A binder to the B12-binding N-terminal domain of the Methanosarcina barkeri trimethylamine corrinoid protein has to cover exposed hydrophobic side chains on a mostly helical surface while accommodating the acidic and polar groups among them. Burying the former is generally favorable, whereas burying the latter without a partner carries a cost.

The target sequence is: MANKEEIIAKAKEAITDFDDELAEEVANEALAAGIDPVELIEKGFTAGMEEVGEKFGQGELFLPHVLAAAEAMNSGIKVITPEMEKRKSQTK

The starting antibody Fv is: VH: QVQLVQSGAEVKKPGSSVKVSCKASGYIYTFYLESWVRQAPGQGLEYLGIIFPLFSFTNYNEKFKGRVTITADKSTSTAYMELSSLRSEDTAVYYCARLTFGHDPEHRHEYVWGQGTMVTVSS VL: DVVMTQSPLSLPVTLGQPASISCRSSQSVPDKKGYTFIYWFQQRPGQSPRRLIYKASKRASGVPDRFSGSGSGTDFTLKISRVEAEDVGVYYCMQIGLRGITFGQGTKLEIK

A model of the two together, with the target as the first chain:
């Protein structure tokens, strides 16, 4: 079983490679490994979006790449939304 | 439901500048693009530029390059568009519009428009 | 650089009849990993534009099912299966491309 750092790195990679299938896979893997969904979003998916945004600003990527990265992120978040709703319910 | 509220109408003289604000309300922090579009009286929609506020990266329509500046203040959820060296041809309604990305499946591709800001440039 | 050309520019329609609006891009619209960044907006008289269709064919929330979008490559179509009085207004296609955002000229839909 991959450790937390490896799973988070794959989440970042899924965004920077515009890979919606990998984003979904790594989100499932993170849940199975008991990784905090908030941590996965912030350190994985969001970190990937930051890298995409930086390359966009440098002229290395363009607007369709930013949108593709956002769609990949949405695919991963779709997987973890039910778990986040459970945590919200438990912390009222 | 994100709502975009723009600053009020302005009357400007040629050669001056105008700065229009666009404040989001009901906002949940997400990644988003904010675009600026104008519409001269009786005319179609014309793109001015966009900003990706999380990173303050911009793209401008080359027609307006050098005259338009788009900025954002993340702490107040407000974006700004400044158009300089105004001419009578710049008389238009100026819109902000936002494409949002978030973990809410129902609002993932929300493209929301502000109410518009009339800018009149007259001598 | 991308030019979006709408046809027709004026569209008089009898109530209850179908309407069809074409949008043609001068270059193939970017489709990164199955994402087609074509949008349709409706602007009723005196109002801000409002979303109708995103990703060429998907209806935005709250849009009646009489509106549909289709197309790929350079050719896109907005259809209204049965025009109602509330559908009066100007319809715009929009693409999000490498150099930013480009709108079509608009199609003015009127009840004749």
């Amino acid at each position: 079983m991959a450790n937390k750092e490896e799973i988070i790195a794959k989440a970042k990679e899924a965004i920077t490679d515009f890979d919606d299938e990998l984003a979904e896979e790594v989100a499932n893997e993170a849940l199975a490994a008991g990784i905090d969904p908030v941590e996965l979003i912030e350190k994985g998916f969001t970190a990937g979006m930051e890298e995409v945004g930086e390359k966009f600003g440098q002229g290395e990527l363009f607007l369709p790449h930013v949108l593709a990265a956002a769609e990949a992120m949405n695919s991963g978040i779709k997987v973890i939304t039910p778990e986040m709703e459970k945590r919200k319910s438990q912390t009222k | 439901q994100v709502q975009l509220v723009q600053s009020g109408a302005e009357v400007k003289k040629p050669g001056s500048s105008v700065k229009v604000s666009c404040k989001a309300s009901g906002y949940i922090y997400t990644f988003y693009l904010e675009s600026w579009v104008r519409q001269a009286p009786g005319q179609g929609l014309e793109y001015l530029g966009i900003i990706f506020p999380l990173f303050s990266f911009t793209n401008y329509n080359e027609k307006f390059k050098g005259r338009v500046t788009i900025t954002a203040d993340k702490s107040t959820s407000t974006a700004y568009m400044e158009l300089s060296s105004l001419r009578s041809e710049d008389t238009a309604v100026y819109y902000c519009a936002r494409l949002t990305f978030g973990h809410d499946p129902e609002h993932r591709h929300e493209y929301v428009w502000g109410q518009g800001t009339m800018v009149t440039v007259s001598s | 650089d991308v030019v979006m050309t709408q046809s027709p520019l004026s569209l008089p329609v009898t109530l209850g009849q179908p309407a069809s609006i074409s949008c043609r891009s001068s270059q193939s619209v970017p489709d990164k990993k199955g994402y087609t960044f074509i949008y349709w907006f409706q602007q009723r008289p005196g109002q801000s534009p409002r979303r109708l269709i995103y990703k060429a064919s998907k209806r935005a929330s709250g849009v009646p099912d009489r509106f549909s979008g289709s197309g790929s490559g350079t050719d896109f179509t907005l259809k209204i299966s049965r025009v109602e009085a509330e559908d009066v207004g100007v319809y715009y296609c929009m693409q999000i491309g490498l150099r930013g955002i480009t709108f079509g000229q608009g199609t003015k839909l009127e009840i004749k």

All structures and binding effects described here are a model's estimates, and none has been measured. Numbering is sequential along each chain; antibody residues carry VH or VL, and unprefixed residues belong to the target. Each mutant is made from the current lead and compared with it, beginning with the starting Fv.

VH F101L/H103K leaves predicted binding essentially unchanged. In CDR-H3, the leucine keeps L67, loses A70 and makes a backbone hydrogen bond to N74. The lysine trades I77 and T81 for a salt bridge with D20. The pose shifts, and gains and losses appear to cancel.

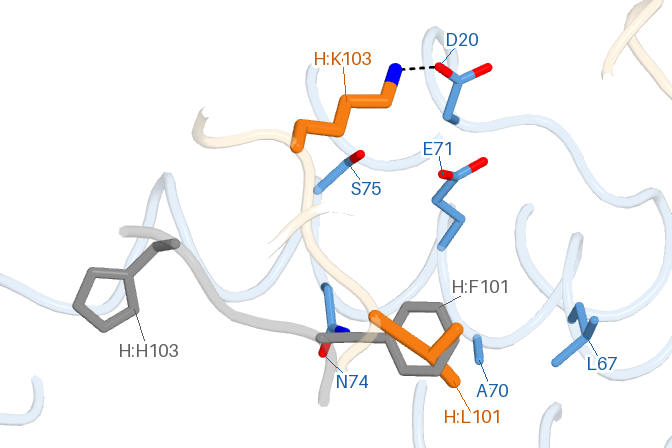
VH F101L/H103K near D20, L67 and N74, with the old binder laid onto the new pose; old side chains are gray, new ones orange and target residues blue. Here and below, any dashes link polar atoms that lie close in one sampled model; the discussion ignores those that don't recur across predictions.

VH G102L/H103K is also neutral in the calculation. The leucine rests against N74, which glycine only grazed, but the lysine gives up I77 and T81 and finds no steady partner. Its bridge to D20 therefore seems to depend on context.

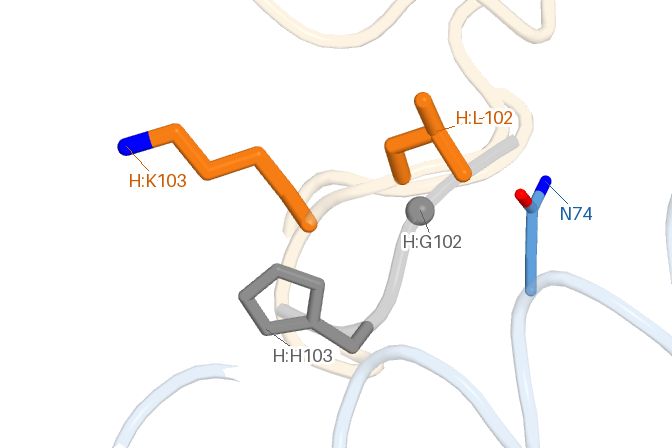
VH G102L/H103K beside N74, with the old binder laid onto the new pose.

For VH F55H/N59W/F101T with VL G97E, expected affinity stays about level. In CDR-H2, histidine exchanges M49 packing for a hydrogen bond to the E50 backbone, and tryptophan lies against F56. Threonine leaves L67 and A70 for N74, perhaps offsetting those gains. The glutamate only skims L63 and P64.

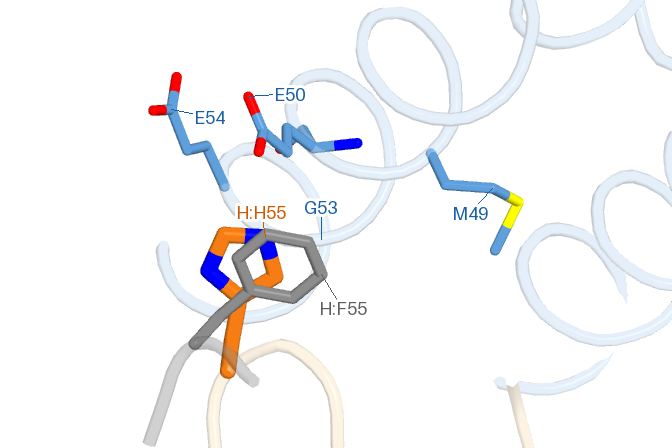
VH F55H with M49, E50, G53 and E54.

VH F31L/I50T/H109R with VL Y35H is slightly disfavored by the calculation. Two links to E71 disappear: the hydrogen bond from VH H109 and the packing of VL Y35, whose replacement turns to D17 and F18. In the shifted pose, VH L31 trades M49 for I77, while VH T50 hardly engages. No single loss can be blamed.

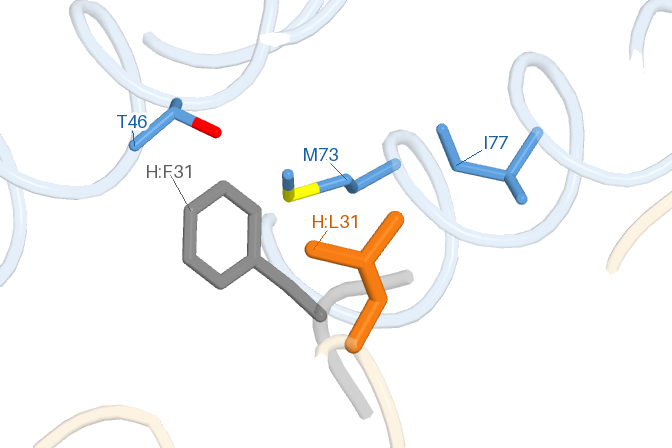
VH F31L near T46, M73 and I77, with the old binder laid onto the new pose.

VL Y35I/I96F/G97I is expected to reduce affinity slightly. VL I35 lacks the tyrosine's contacts with A68 and E71. In CDR-L3, VL F96 still meets L63 and L67, and VL I97 adds no firm contact. The pose moves, possibly to accommodate the extra bulk.

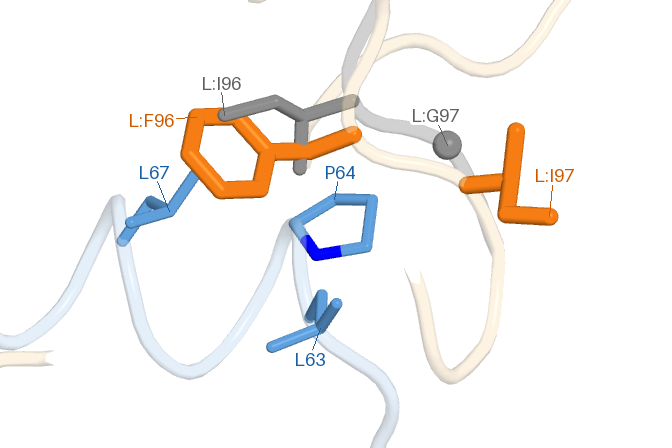
VL I96F/G97I beside L63, P64 and L67.

Predicted binding is about the same for VH F57W with VL K33V/I96V/L98W. VH W57 loses G57 and VL W98 loses P64, so larger rings bring no wider coverage. VL V33 replaces a hydrogen bond to the F18 backbone with packing on H65 and A68. VL V96 retains L63 and L67 and adds P64, suggesting that a smaller aliphatic group fits here.

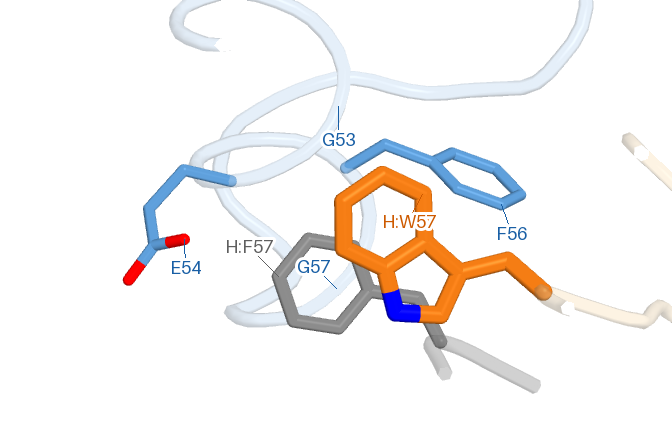
VH F57W against G53, E54, F56 and G57.

The calculation disfavors VH T58V with VL K55V. The threonine only brushed F56, but the CDR-L2 lysine formed a salt bridge with E71, and neither valine holds a steady contact. Losing the charge pair is the likelier cause, although the two mutations are not separated.

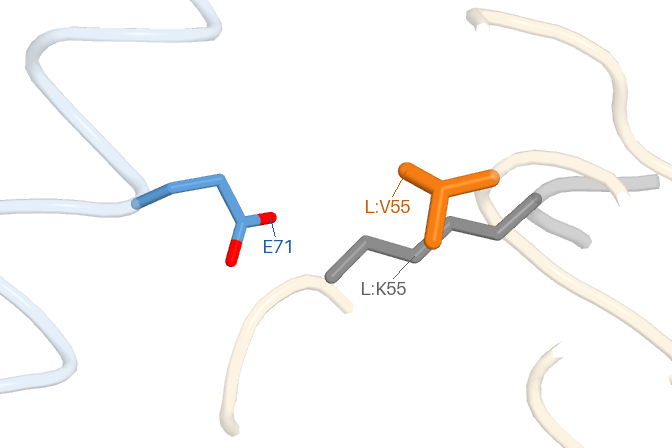
VL K55V and E71.

VH F57A/G102L with VL K33S is expected to enhance affinity slightly and becomes the current lead. Alanine keeps F56 while releasing G53, E54 and G57, and nearby VH F52 gains F56 at the expense of M49. Removing one ring may let its neighbor settle differently. Serine preserves the hydrogen bond to the F18 backbone without the lysine's packing, and VH L102 only grazes N74.

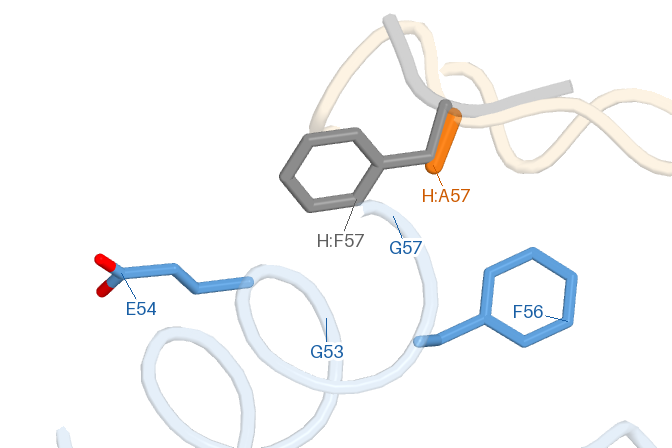
VH F57A with G53, E54, F56 and G57.

Predicted binding is improved by VH F55Q with VL L98Y, and both mutations pass into the current lead. Glutamine loses M49 but stays against E50 and G53 and hydrogen-bonds to the E50 backbone, a plausible match for this partly polar stretch of helix. Tyrosine keeps F62 and P64 and reaches H65. VH L33 also gains L63, so the credit cannot be assigned to one contact.

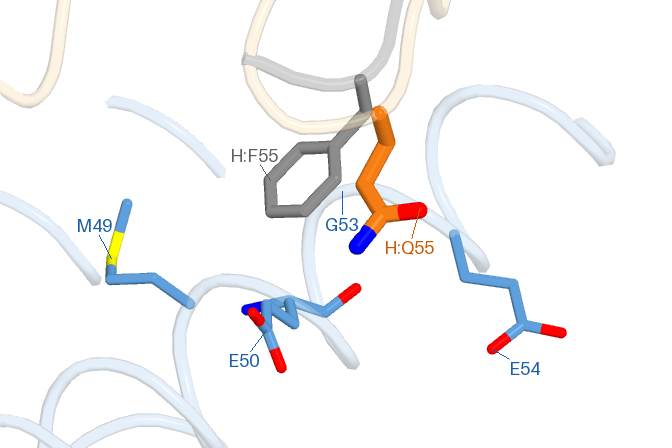
VH F55Q alongside M49, E50, G53 and E54.

VH F101L/H109M with VL K32I/Y98L is slightly favored by the calculation and becomes the current lead. VL K32 has no steady contact by this stage, whereas isoleucine nestles among F18, P64, H65 and A68. VH L101 keeps A70 and exchanges L67 for a backbone hydrogen bond to N74. These gains apparently outweigh losing the VH H109 hydrogen bond to E71 and the VL Y98 contact with H65.

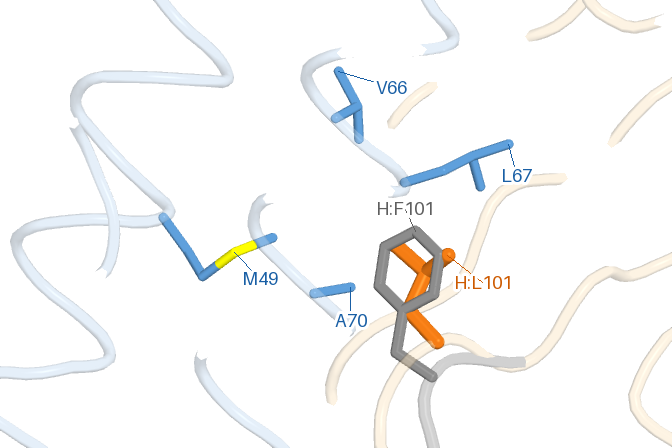
VH F101L near M49, V66, L67 and A70.

With VH A57F and VL K55F, predicted binding is reduced. The restored VH ring regains G53 and G57, while the VL ring lies against E71 without balancing its charge. This again suggests that the salt bridge matters, though undoing the alanine may contribute.

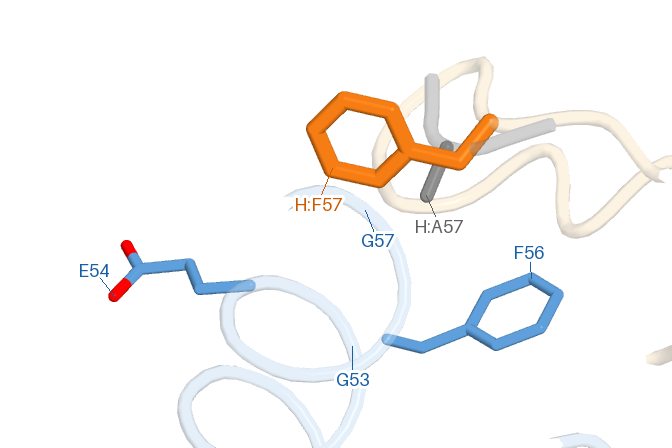
VH A57F against G53, E54, F56 and G57.

VH L54M/H103Y with VL A56V/I96A makes little difference to expected affinity. Tyrosine finds a hydrophobic patch of I41, M73 and I77, but methionine loses M49 and VL A96 loses L67. VL V56 has no steady contact. New packing in one place may be paying for losses in others.

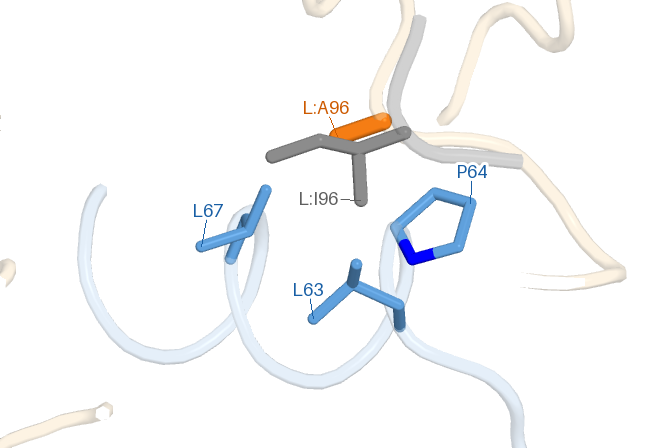
VL I96A beside L63, P64 and L67.

VH L102T/H103N with VL F37M/I96R is strongly disfavored by the calculation. No reliable pose emerges, so the new contacts are unknown. In the current lead, VL F37 and VL I96 together cover L63, P64 and L67, and VH L102 meets M73. Arginine's charge would plausibly be costly among those leucines, but any of the mutations could contribute.

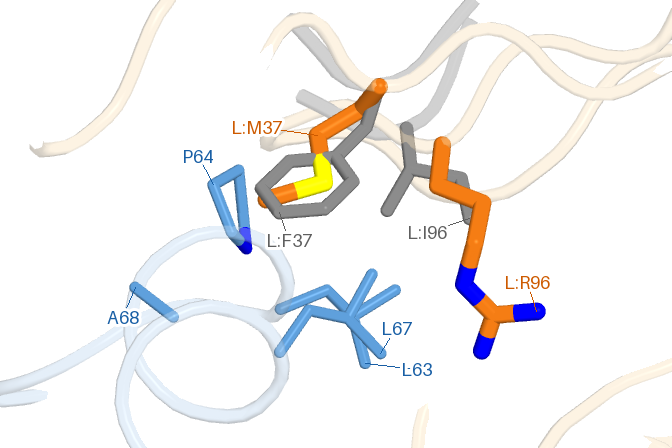
VL F37M/I96R with L63, P64, L67 and A68.

VH H103K with VL I96P/G97D is expected to reduce affinity. Proline still touches L63 and L67, aspartate remains marginal, and lysine loses only a faint contact with N74. These contacts explain little; proline may distort CDR-L3, or the carboxylate may sit poorly near a nonpolar patch.

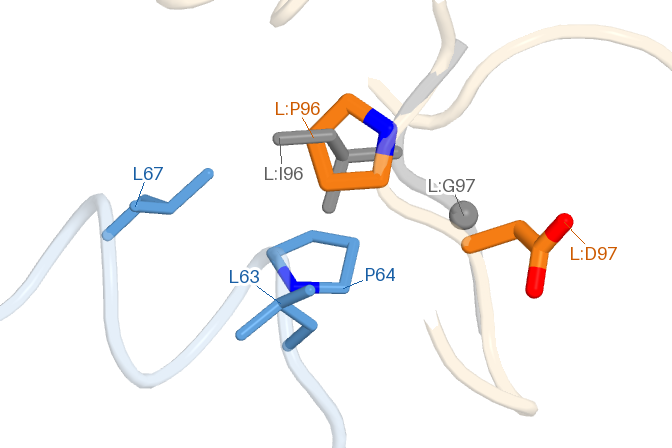
VL I96P/G97D near L63, P64 and L67.

Predicted binding is essentially unchanged by VH F31L/Q55F. In CDR-H1, leucine keeps M49 but loses T46 and M73. Phenylalanine covers E50 and G53 without the glutamine's hydrogen bond, which suggests that this bond is dispensable.

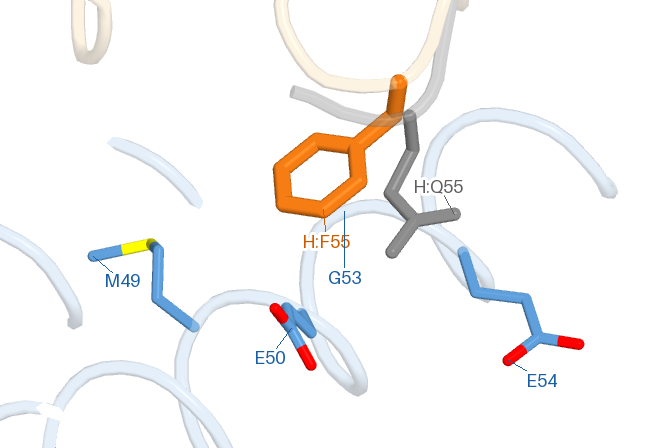
VH Q55F with M49, E50, G53 and E54.

VL A60S/I96P sharply reduces predicted binding. VL position 60 has no steady target contact before or after, which points toward the proline. Although it still meets L63 and L67, the pose shifts, with VH F31 losing T46 and M73 and VH L33 losing V66. A constrained CDR-L3 backbone may alter how the whole Fv sits.

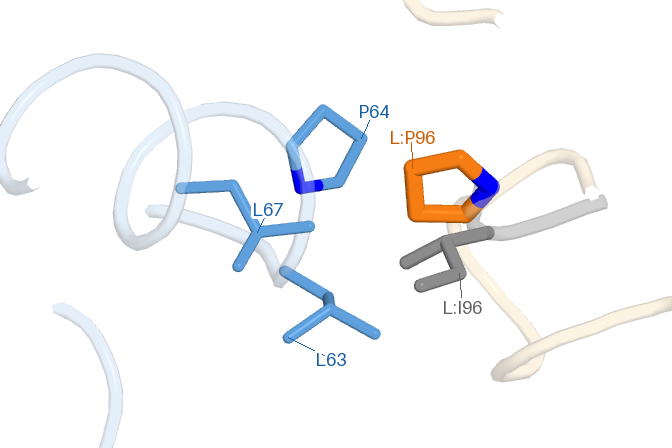
VL I96P beside L63, P64 and L67.

The calculation is indifferent to VH F31L/F52M/Q55F. Methionine retains only V66 from a patch that included M49, G53 and F56. VH L31 again loses T46 and M73, while VH F55 trades its hydrogen bond for M49. New CDR-H3 contacts with L67, N74 and T81 may compensate.

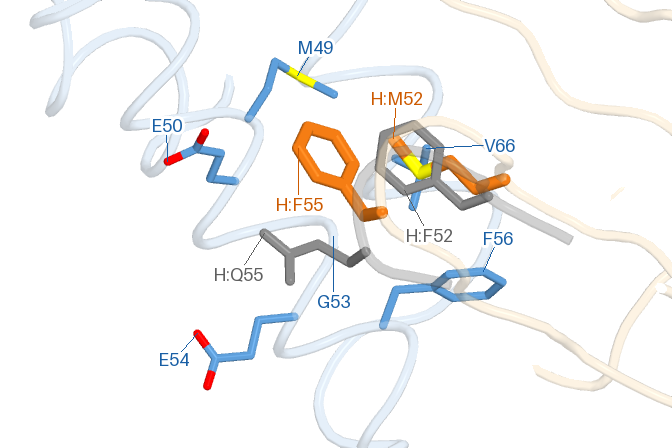
VH F52M/Q55F among M49, E50, G53, F56 and V66.

Affinity is expected to fall with VH L54Y/A57V. Tyrosine hydrogen-bonds to E50 but leaves M49, and valine adds G57 to its F56 contact. Meanwhile VH L33 and VH F52 both lose V66, so the larger side chains may lift their neighbors off the hydrophobic surface.

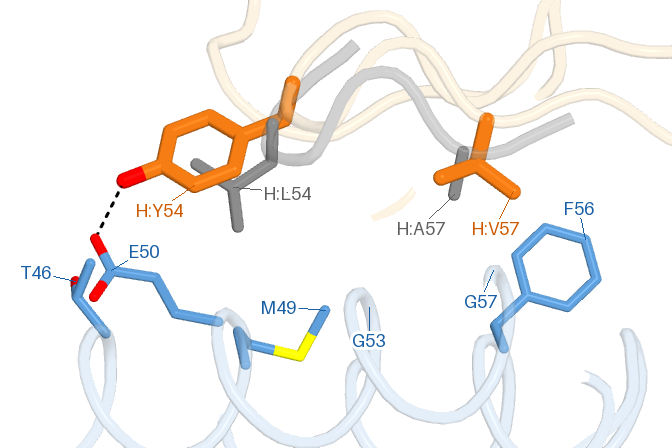
VH L54Y/A57V near M49, E50, F56 and G57.

Predicted binding is greatly reduced by VL F37K/I96Y/G97M. Lysine keeps P64 but loses L67, tyrosine stays on L63 and L67, and methionine scarcely engages. VL I32 loses F18 and VL L98 loses P64. Added charge and bulk probably disturb this nonpolar cluster, and new hydrogen bonds from VH R108 do not make up for it.

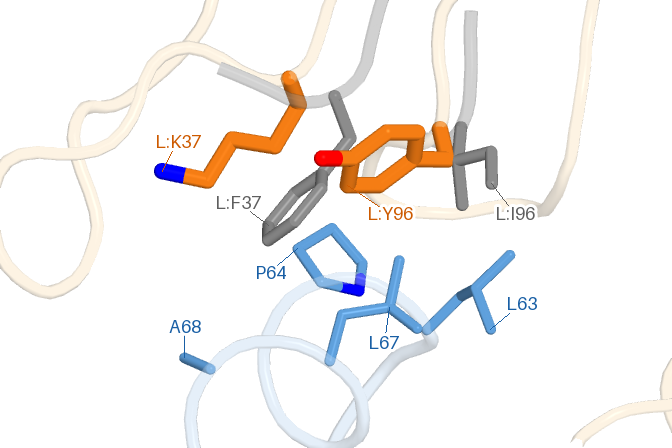
VL F37K/I96Y with L63, P64, L67 and A68.

The best design overall is the current lead, carrying VH F55Q/F57A/F101L/G102L/H109M and VL K32I/K33S. Its predicted binding is greatly improved over the start, and its interface is modelled with moderate confidence.

Its sequence is: VH: QVQLVQSGAEVKKPGSSVKVSCKASGYIYTFYLESWVRQAPGQGLEYLGIIFPLQSATNYNEKFKGRVTITADKSTSTAYMELSSLRSEDTAVYYCARLTLLHDPEHRMEYVWGQGTMVTVSS VL: DVVMTQSPLSLPVTLGQPASISCRSSQSVPDISGYTFIYWFQQRPGQSPRRLIYKASKRASGVPDRFSGSGSGTDFTLKISRVEAEDVGVYYCMQIGLRGITFGQGTKLEIK

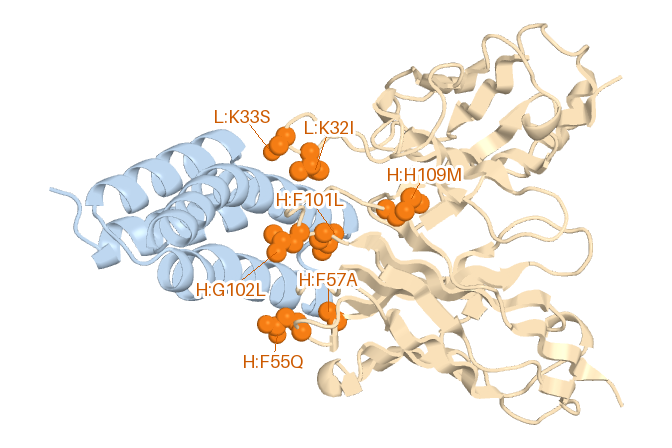
The final complex, with the target pale blue, the binder pale orange and side chains that differ from the start as orange spheres.

The predictions favor nonpolar cover over L63, P64 and L67, supplied by VL F37, VL I96 and VL L98 and extended toward F18 by VL I32. VL position 96 appears to suit a modest aliphatic side chain: valine and alanine occur in neutral mutants, whereas every mutant with proline, arginine or an aromatic ring there is disfavored. Both mutants that replace VL F37 fare very poorly in the calculation, though both also change VL I96. Beside this patch, the predictions favor keeping VL K55 as a positive partner for E71.

On the VH side, the modelled interface rests on hydrophobic residues at positions 31, 33, 52, 54, 101 and 102, which cover M49, V66, A70 and M73 and tolerate some exchange. Alanine is the best-supported choice at VH position 57, while VH position 55 accepts either a polar or an aromatic side chain. Because mutations always come in groups, these preferences remain inferences. They argue chiefly against removing the charge opposite E71, crowding VH positions 54 and 57 together, and putting charge, proline or extra bulk against L63 and L67.